The starting design was a helical minibinder of 63 residues, modelled against a patch of strands and loops on a recombinase from Bacteroidales.

Target sequence: MWWNRQKKTSPTTPRGRKIARLDRIFSQYIRRRDCGFAYGFCISCGRVIYYNKCDAGHYINRRHMATRYDEMNVNAQCIQCNRFTEGNIQGYRLGLIEKVGEKNVEMLEIKRFNSCKLTDAELDILIDLFKKKLETLEKNQVFLQ

Starting binder sequence: DEDFDFEDFLGLDPKFIKEVFEDFVKNPKLLEDFVNTFKSQKMSKKRKKKVKKFIKKVKKKQK

The predicted pose of the binder on its target:
């Protein structure tokens, strides 16, 4: 059970709780960013998804902190691709190339090798940033109601 | 007989796609949001054609 014990952060520590909160806010932001008011498209297979019934799927695995909160690395993805086909990595790469261009995908693939240890202050900045972005998106959705 | 290509269109649960279609017919602003989302997404020509066909069918039904 090595992989279960190797989780870098635990939600039971103050830092772990902060990372868990950032993860939740970031996921909500990504799903709303990509699905607008209600419906968007899976990055890896193109099927229509509902914002509250999809995942914020990571192209480069979320264990890599350099890319964990990179908006290019994380996109709305259907449950089938993310959970049942191990992220559909081939489809994901093709979808990313279409979205941001192959050069940017290659730069993203290199970025995962960067050393990245976010300070508590940097985590607070990211939480505030994505919380504000999410609030802006949600204000637009309330208007549509 | 309404939109008989739904299952082929996206490979999704026909009930879900029918709900999406009906939501768009009932709420033009929701369709506008979806169209903006579609325009901001780069996808294959094949997928674009399918999404455009779906949008066209919604707009036709709204009239």
């Amino acid at each position: 059970m090595w992989w279960n014990r190797q989780k870098k952060t635990s939600p039971t520590t103050p830092r772990g709780r902060k990372i868990a909160r950032l993860d939740r806010i970031f996921s909500q932001y990504i799903r709303r960013r990509d699905c607008g008011f209600a419906y968007g498209f899976c990055i890896s297979c193109g099927r229509v998804i509902y914002y509250n019934k999809c995942d914020a799927g990571h192209y480069i695995n979320r264990r890599h902190m350099a890319t964990r909160y990179d908006e290019m690395n994380v996109n709305a993805q259907c449950i089938q691709c993310n959970r049942f086909t191990e992220g559909n990595i081939q489809g994901y790469r093709l979808g990313l190339i279409e979205k941001v261009g192959e050069k940017n995908v290659e730069m993203l693939e290199i970025k995962r090798f960067n050393s990245c240890k976010l300070t508590d202050a940097e985590l607070d900045i990211l939480i505030d940033l994505f919380k504000k972005k999410l609030e802006t998106l949600e204000k637009n959705q309330v208007f549509l109601q | 007989d309404e939109d008989f290509d739904f299952e082929d269109f996206l490979g999704l649960d026909p009930k879900f796609i029918k709900e999406v279609f009906e939501d768009f017919v009932k709420n033009p602003k929701l369709l506008e949001d979806f169209v903006n989302t579609f325009k901001s997404q780069k996808m294959s020509k094949k997928r674009k054609k399918k999404v455009k066909k779906f949008i066209k069918k919604v707009k036709k039904k709204q009239k």

The binder gathered around two aromatic residues of the target, Y39 and F41. Its second helix laid F16, V20 and F24 against target Y39, to which binder D23 also hydrogen-bonded. Binder T37, F38, Q41, M43 and V51 surrounded target F41, while binder F34 spanned both rings and target V48. Binder D33 and R47 hydrogen-bonded to the target backbone at F37 and C45, respectively. All structures and effects on binding described here were computed estimates, not measurements. Each variant was compared with the reference, meaning the best design up to that point.

Predicted binding to the target under Q41R was greatly improved. The glutamine, in a binder loop, had simply rested on target F41. Arginine kept that contact, reached target I43 and hydrogen-bonded to the backbone of target F41 and C42, which suggested that its length and guanidinium donors suited the site. Elsewhere, binder F9 gained a backbone-to-backbone hydrogen bond with target V48. This variant became the reference.

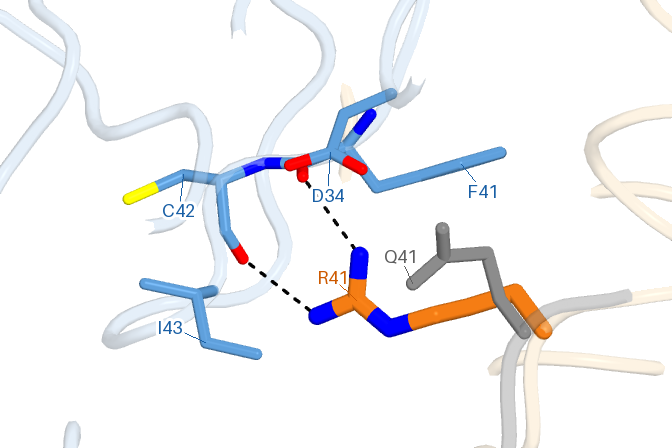
Q41R, with the old side chain in gray, the new one in orange, and target D34, F41, C42 and I43 in blue. Each close-up shows one of several predicted models, with close polar atoms joined by dashes; the discussion ignores those that don't recur across predictions.

The variant F24L/R41L was a predicted regression from the reference. In the second helix, L24 scarcely reached target Y39, where phenylalanine had packed. L41 still lay on target F41, but its side chain could form no hydrogen bonds, and the backbone pairing at binder F9 also disappeared. Either substitution could have been responsible.

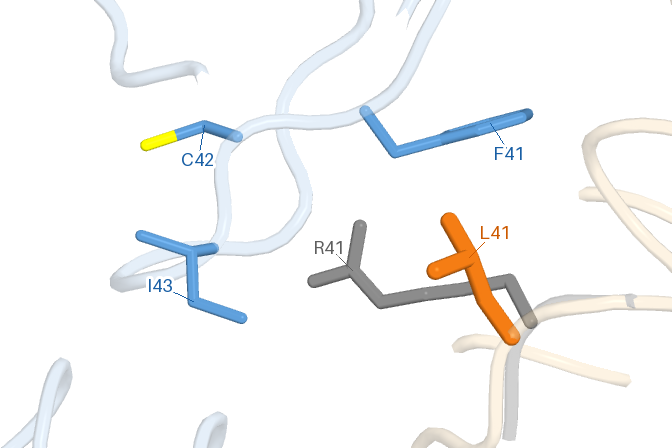
R41L beside target F41, C42 and I43.

When the binder was modified through E19Y/M43K/R47Q, its computed affinity fell sharply. Binder M43 had covered target F41, binder R47 had bonded to the backbone of target C45 and G46, and binder E19 had only grazed target Y39. No reliable pose emerged, so the loss of that packing and bonding was only a possible explanation.

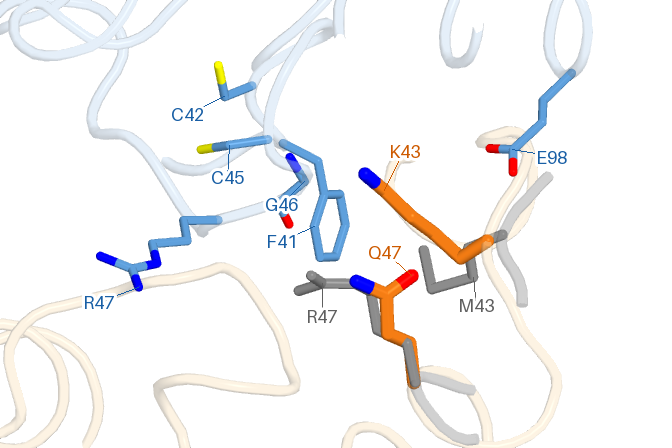
R47Q and M43K laid onto the earlier design's pose, near target F41, C45, G46 and E98.

Given D33N, modelled binding dropped steeply. In the third helix, aspartate had lain against target G36 and F37 and hydrogen-bonded to the F37 backbone. Asparagine, similar in size but neutral, kept only the packing on F37. In this setting it apparently held the target loop less well.

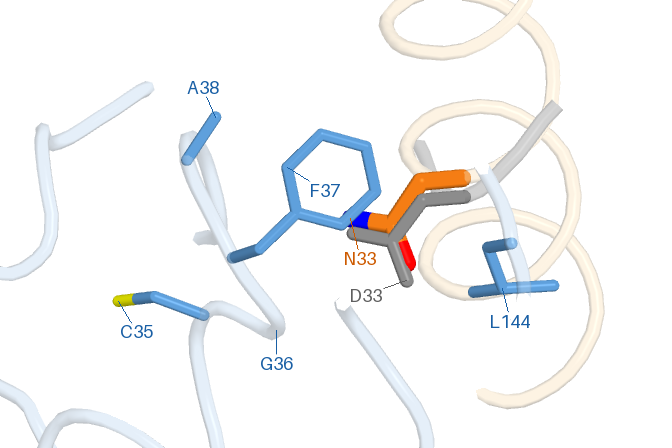
D33N beside target C35, G36, F37 and A38.

The modelled complex suggested that D33L loosened binding. Leucine touched target A38 in place of G36 and F37, and binder L30 also lost target F37. A hydrocarbon side chain could not replace the hydrogen bond, which probably contributed.

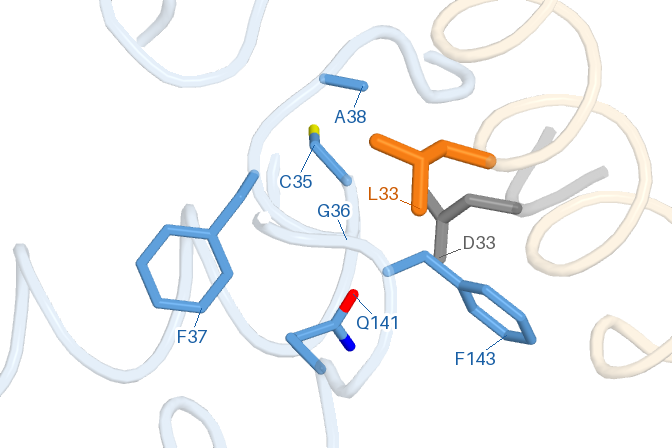
D33L with target G36, F37, A38 and F143.

Predicted binding under D33E/R41Q was severely impaired, and the binder could not be placed with confidence. The variant lengthened the acid facing target G36 and F37 and undid the favorable arginine. That reversal was a likely cause, leaving the effect of glutamate unknown.

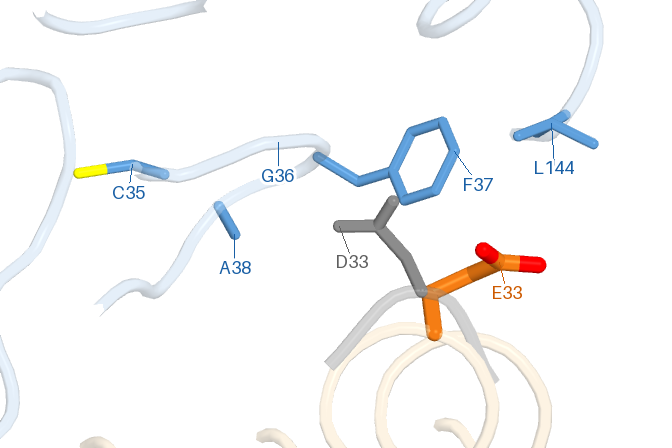
D33E near target G36, F37, A38 and L144.

The pair L30W/T37Y was computed to be a large step back from the reference. Both positions lay in the third helix, where L30 had touched target F37 and A38, and T37 had touched target F41. Bulky rings may have crowded this face, although there was no dependable pose to show it.

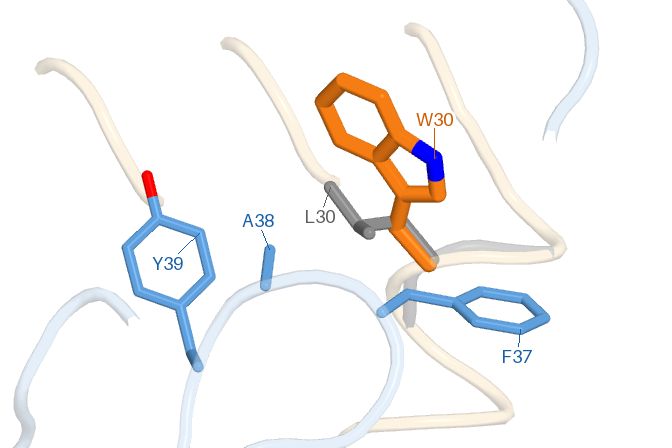
L30W laid onto the earlier design's pose, with target F37, A38 and Y39.

With the substitutions L30I/D33N, the binder's expected affinity rose. Isoleucine kept the leucine's contacts and added target Y39, while N33 hydrogen-bonded to the backbone of target C35 and F37. Binder T37 left target F41 for C35 and the Y39 backbone, and binder E19 gained a salt bridge with target K53. Since D33N alone had fared badly, the β-branched neighbor seemed to seat the helix so that the amide could engage the loop. Both substitutions joined Q41R in the reference.

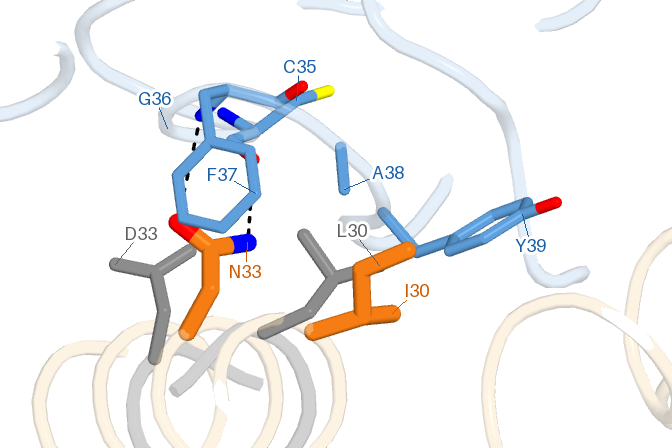
D33N and L30I along target C35, G36, F37, A38 and Y39.

Modelled binding, given F9W/N33W/S44N, dropped far below the reference, with no trustworthy pose. Binder F9 had lain on target V48, and binder S44 had only brushed target E98. Tryptophan at position 33 replaced a small, hydrogen-bonded amide with a large ring, a plausible misfit that could not be separated from the other changes.

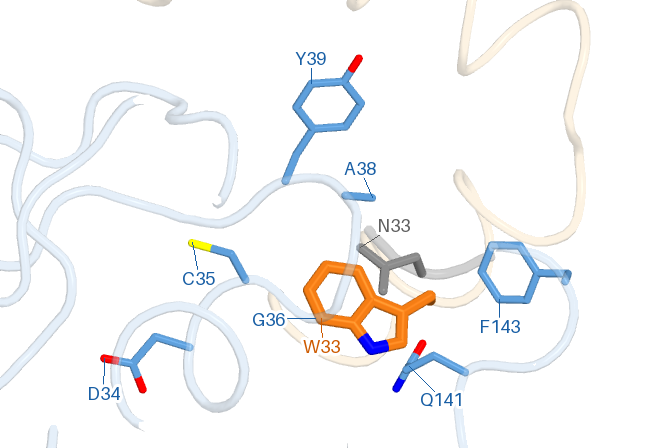
N33W among target C35, G36, A38 and Y39.

The model suggested that K49E left binding about the same. Neither side chain at this fourth-helix position made lasting contact with the target, which presumably explained why reversing the charge mattered little. The substitution was not kept.

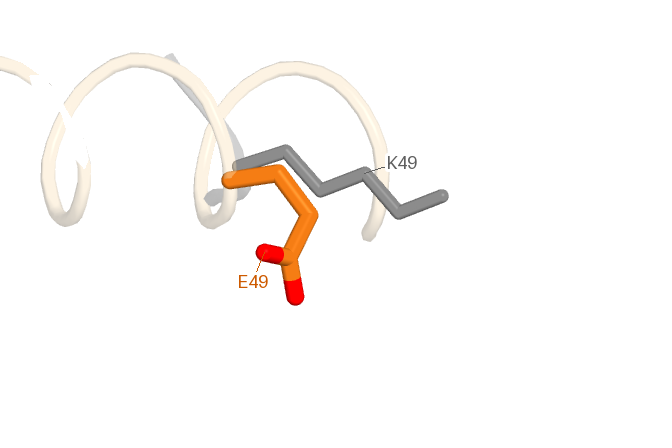
K49E, with no target residue close enough to be drawn.

Under F34L/R41Q, predicted binding was greatly weakened. L34 in the third helix still met target Y39 and F41 but no longer reached V48. Q41 lost the arginine's bond to the target backbone and hardly touched target F41 or I43. The reversal at position 41 obscured any cost of the smaller residue at 34.

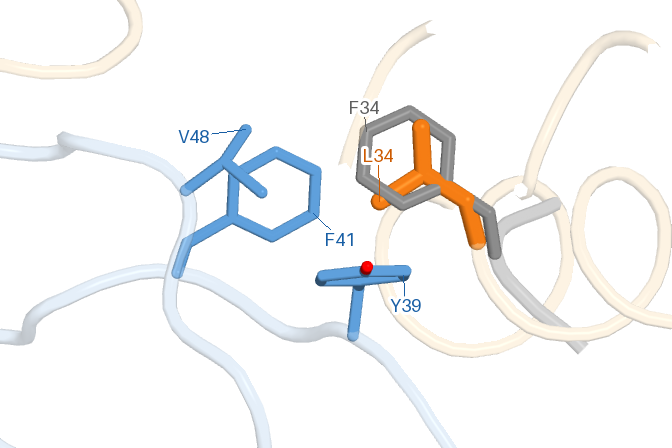
F34L facing target Y39, F41 and V48.

The variant F34L/F38L/S44P was a major predicted regression and gave no well-defined complex. It removed two binder rings that had rested on target F41 and put a proline in the following loop. Thinner packing or a restricted backbone could each have contributed.

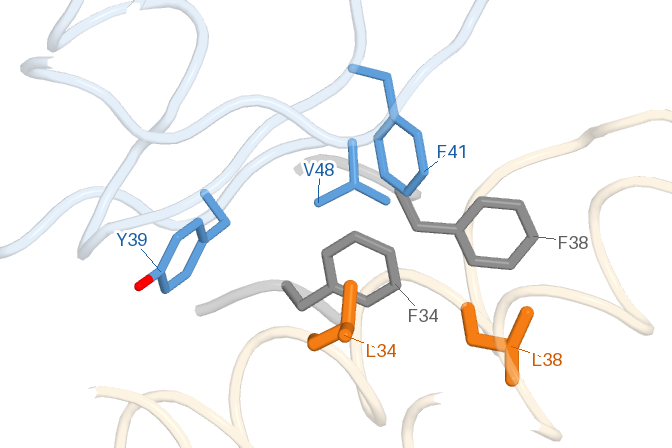
F34L and F38L with target Y39, F41 and V48.

When the binder was altered by L10A, its computed affinity held roughly steady. Leucine in the first helix had leaned on target V48, whereas alanine only skimmed target R47 and V48. That packing appeared dispensable, though the reference retained L10.

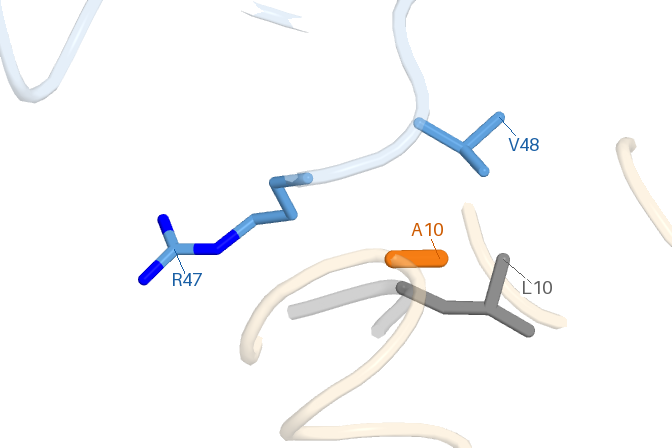
L10A beside target R47 and V48.

Given T37V, modelled binding rose. Exchanging a hydroxyl for a methyl group gave up the hydrogen bond to the backbone of target Y39, but kept contact with target C35 and regained target F41. Nonpolar packing at nearly the same size seemed to be worth more here than the polar bond. V37 was carried into the reference.

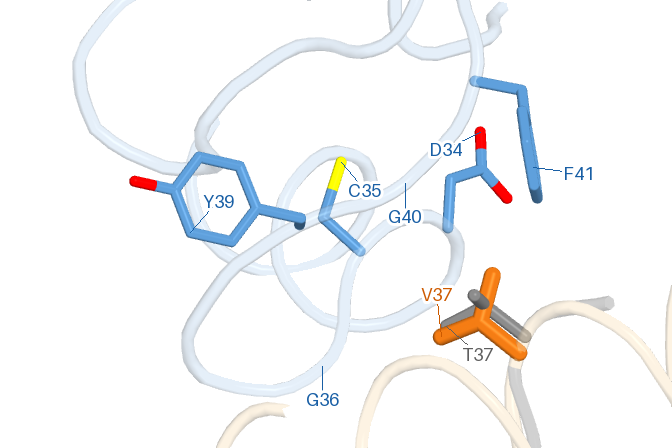
T37V among target C35, Y39, G40 and F41.

The modelling indicated that V37F greatly loosened binding, and no convincing pose remained. The space between target C35 and F41 probably accommodated valine but not a ring, a reading consistent with the earlier variant containing T37Y.

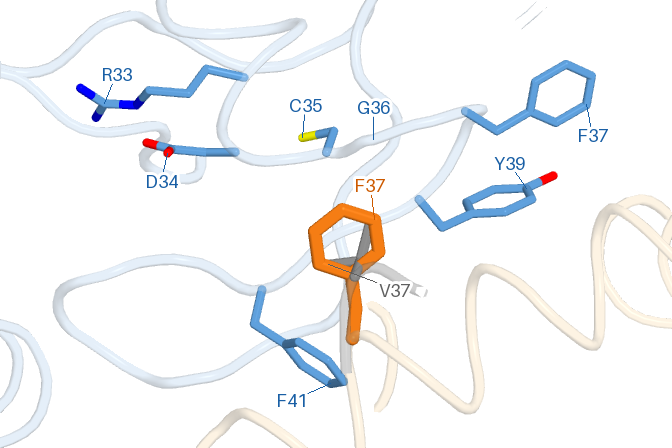
V37F near target C35, F37, Y39 and F41.

Predicted binding under F9Q was impaired. Glutamine made no persistent target contact, and the backbone pairing with target V48 passed to binder L10. Binder F16 lost target V48 and I49, and the salt bridge from binder E19 disappeared. The phenyl ring had probably helped to position the first two helices.

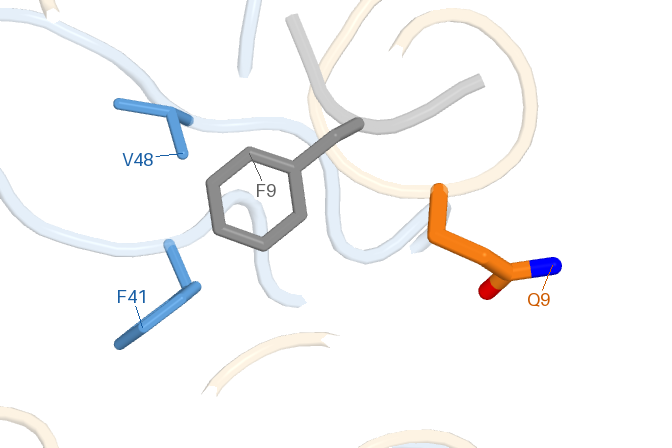
F9Q with target F41 and V48.

The variant V20A/V51T/K57I was a predicted improvement on the reference. A20 in the second helix still touched target Y39, and T51 in the fourth still touched target F41. Binder position 57 had no stable contact before or after. The contacts did not explain the gain, and no single substitution could be credited. All three were kept.

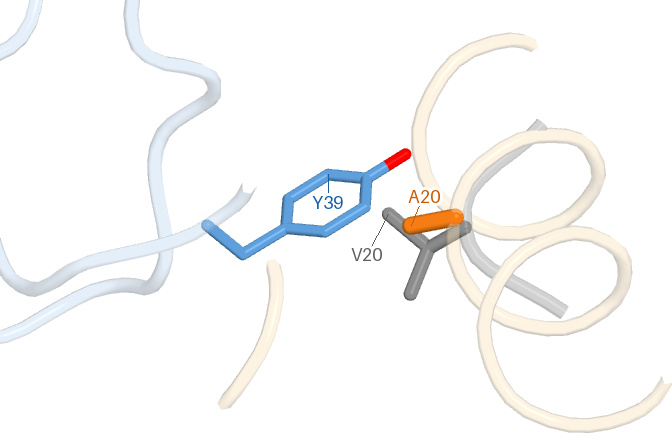
V20A beside target Y39.

The best design overall thus carried V20A/L30I/D33N/T37V/Q41R/V51T/K57I. Its interface was confidently modelled, and it was predicted to bind far better than the starting design.

Final binder sequence: DEDFDFEDFLGLDPKFIKEAFEDFVKNPKILENFVNVFKSRKMSKKRKKKTKKFIKIVKKKQK

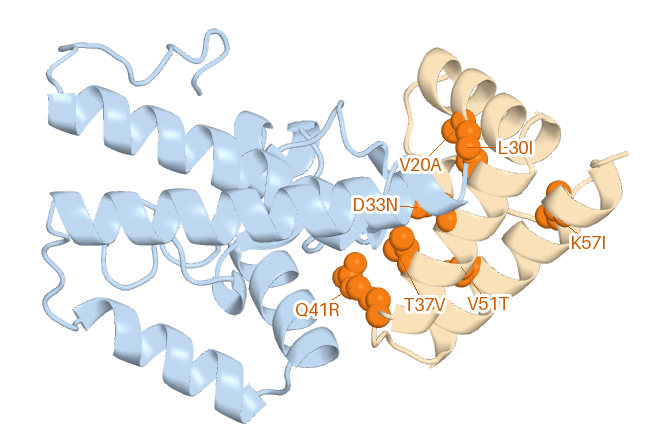
The whole final complex, with the target in pale blue, the binder in pale orange, and side chains that differ from the start as orange spheres.

The predictions favored a largely nonpolar cover over target Y39, F41 and V48, bordered by hydrogen bonds to the target backbone. Binder F9, F16, F24, F34, F38 and M43 supplied much of that cover, although only F9 among them was varied alone. Binder position 41 did best with arginine, which reached the backbone of target F41, and position 37 with a compact, nonpolar valine. Position 33 favored a short polar residue bonded to the loop around target F37, either aspartate or, better, asparagine accompanied by I30. Further polar links joined binder D23 to target Y39, binder E19 to target K53, and binder K29 to the backbone of target Q145.

Binder positions 10 and 49 tolerated the changes tried. The predictions argued against aromatic bulk at 37, glutamine at 9, and leucine or an unaccompanied asparagine at 33. They also disfavored giving up R41 and, less certainly because the substitutions came in groups, placing tryptophan at 30 or 33 or trimming the interface phenylalanines to leucine.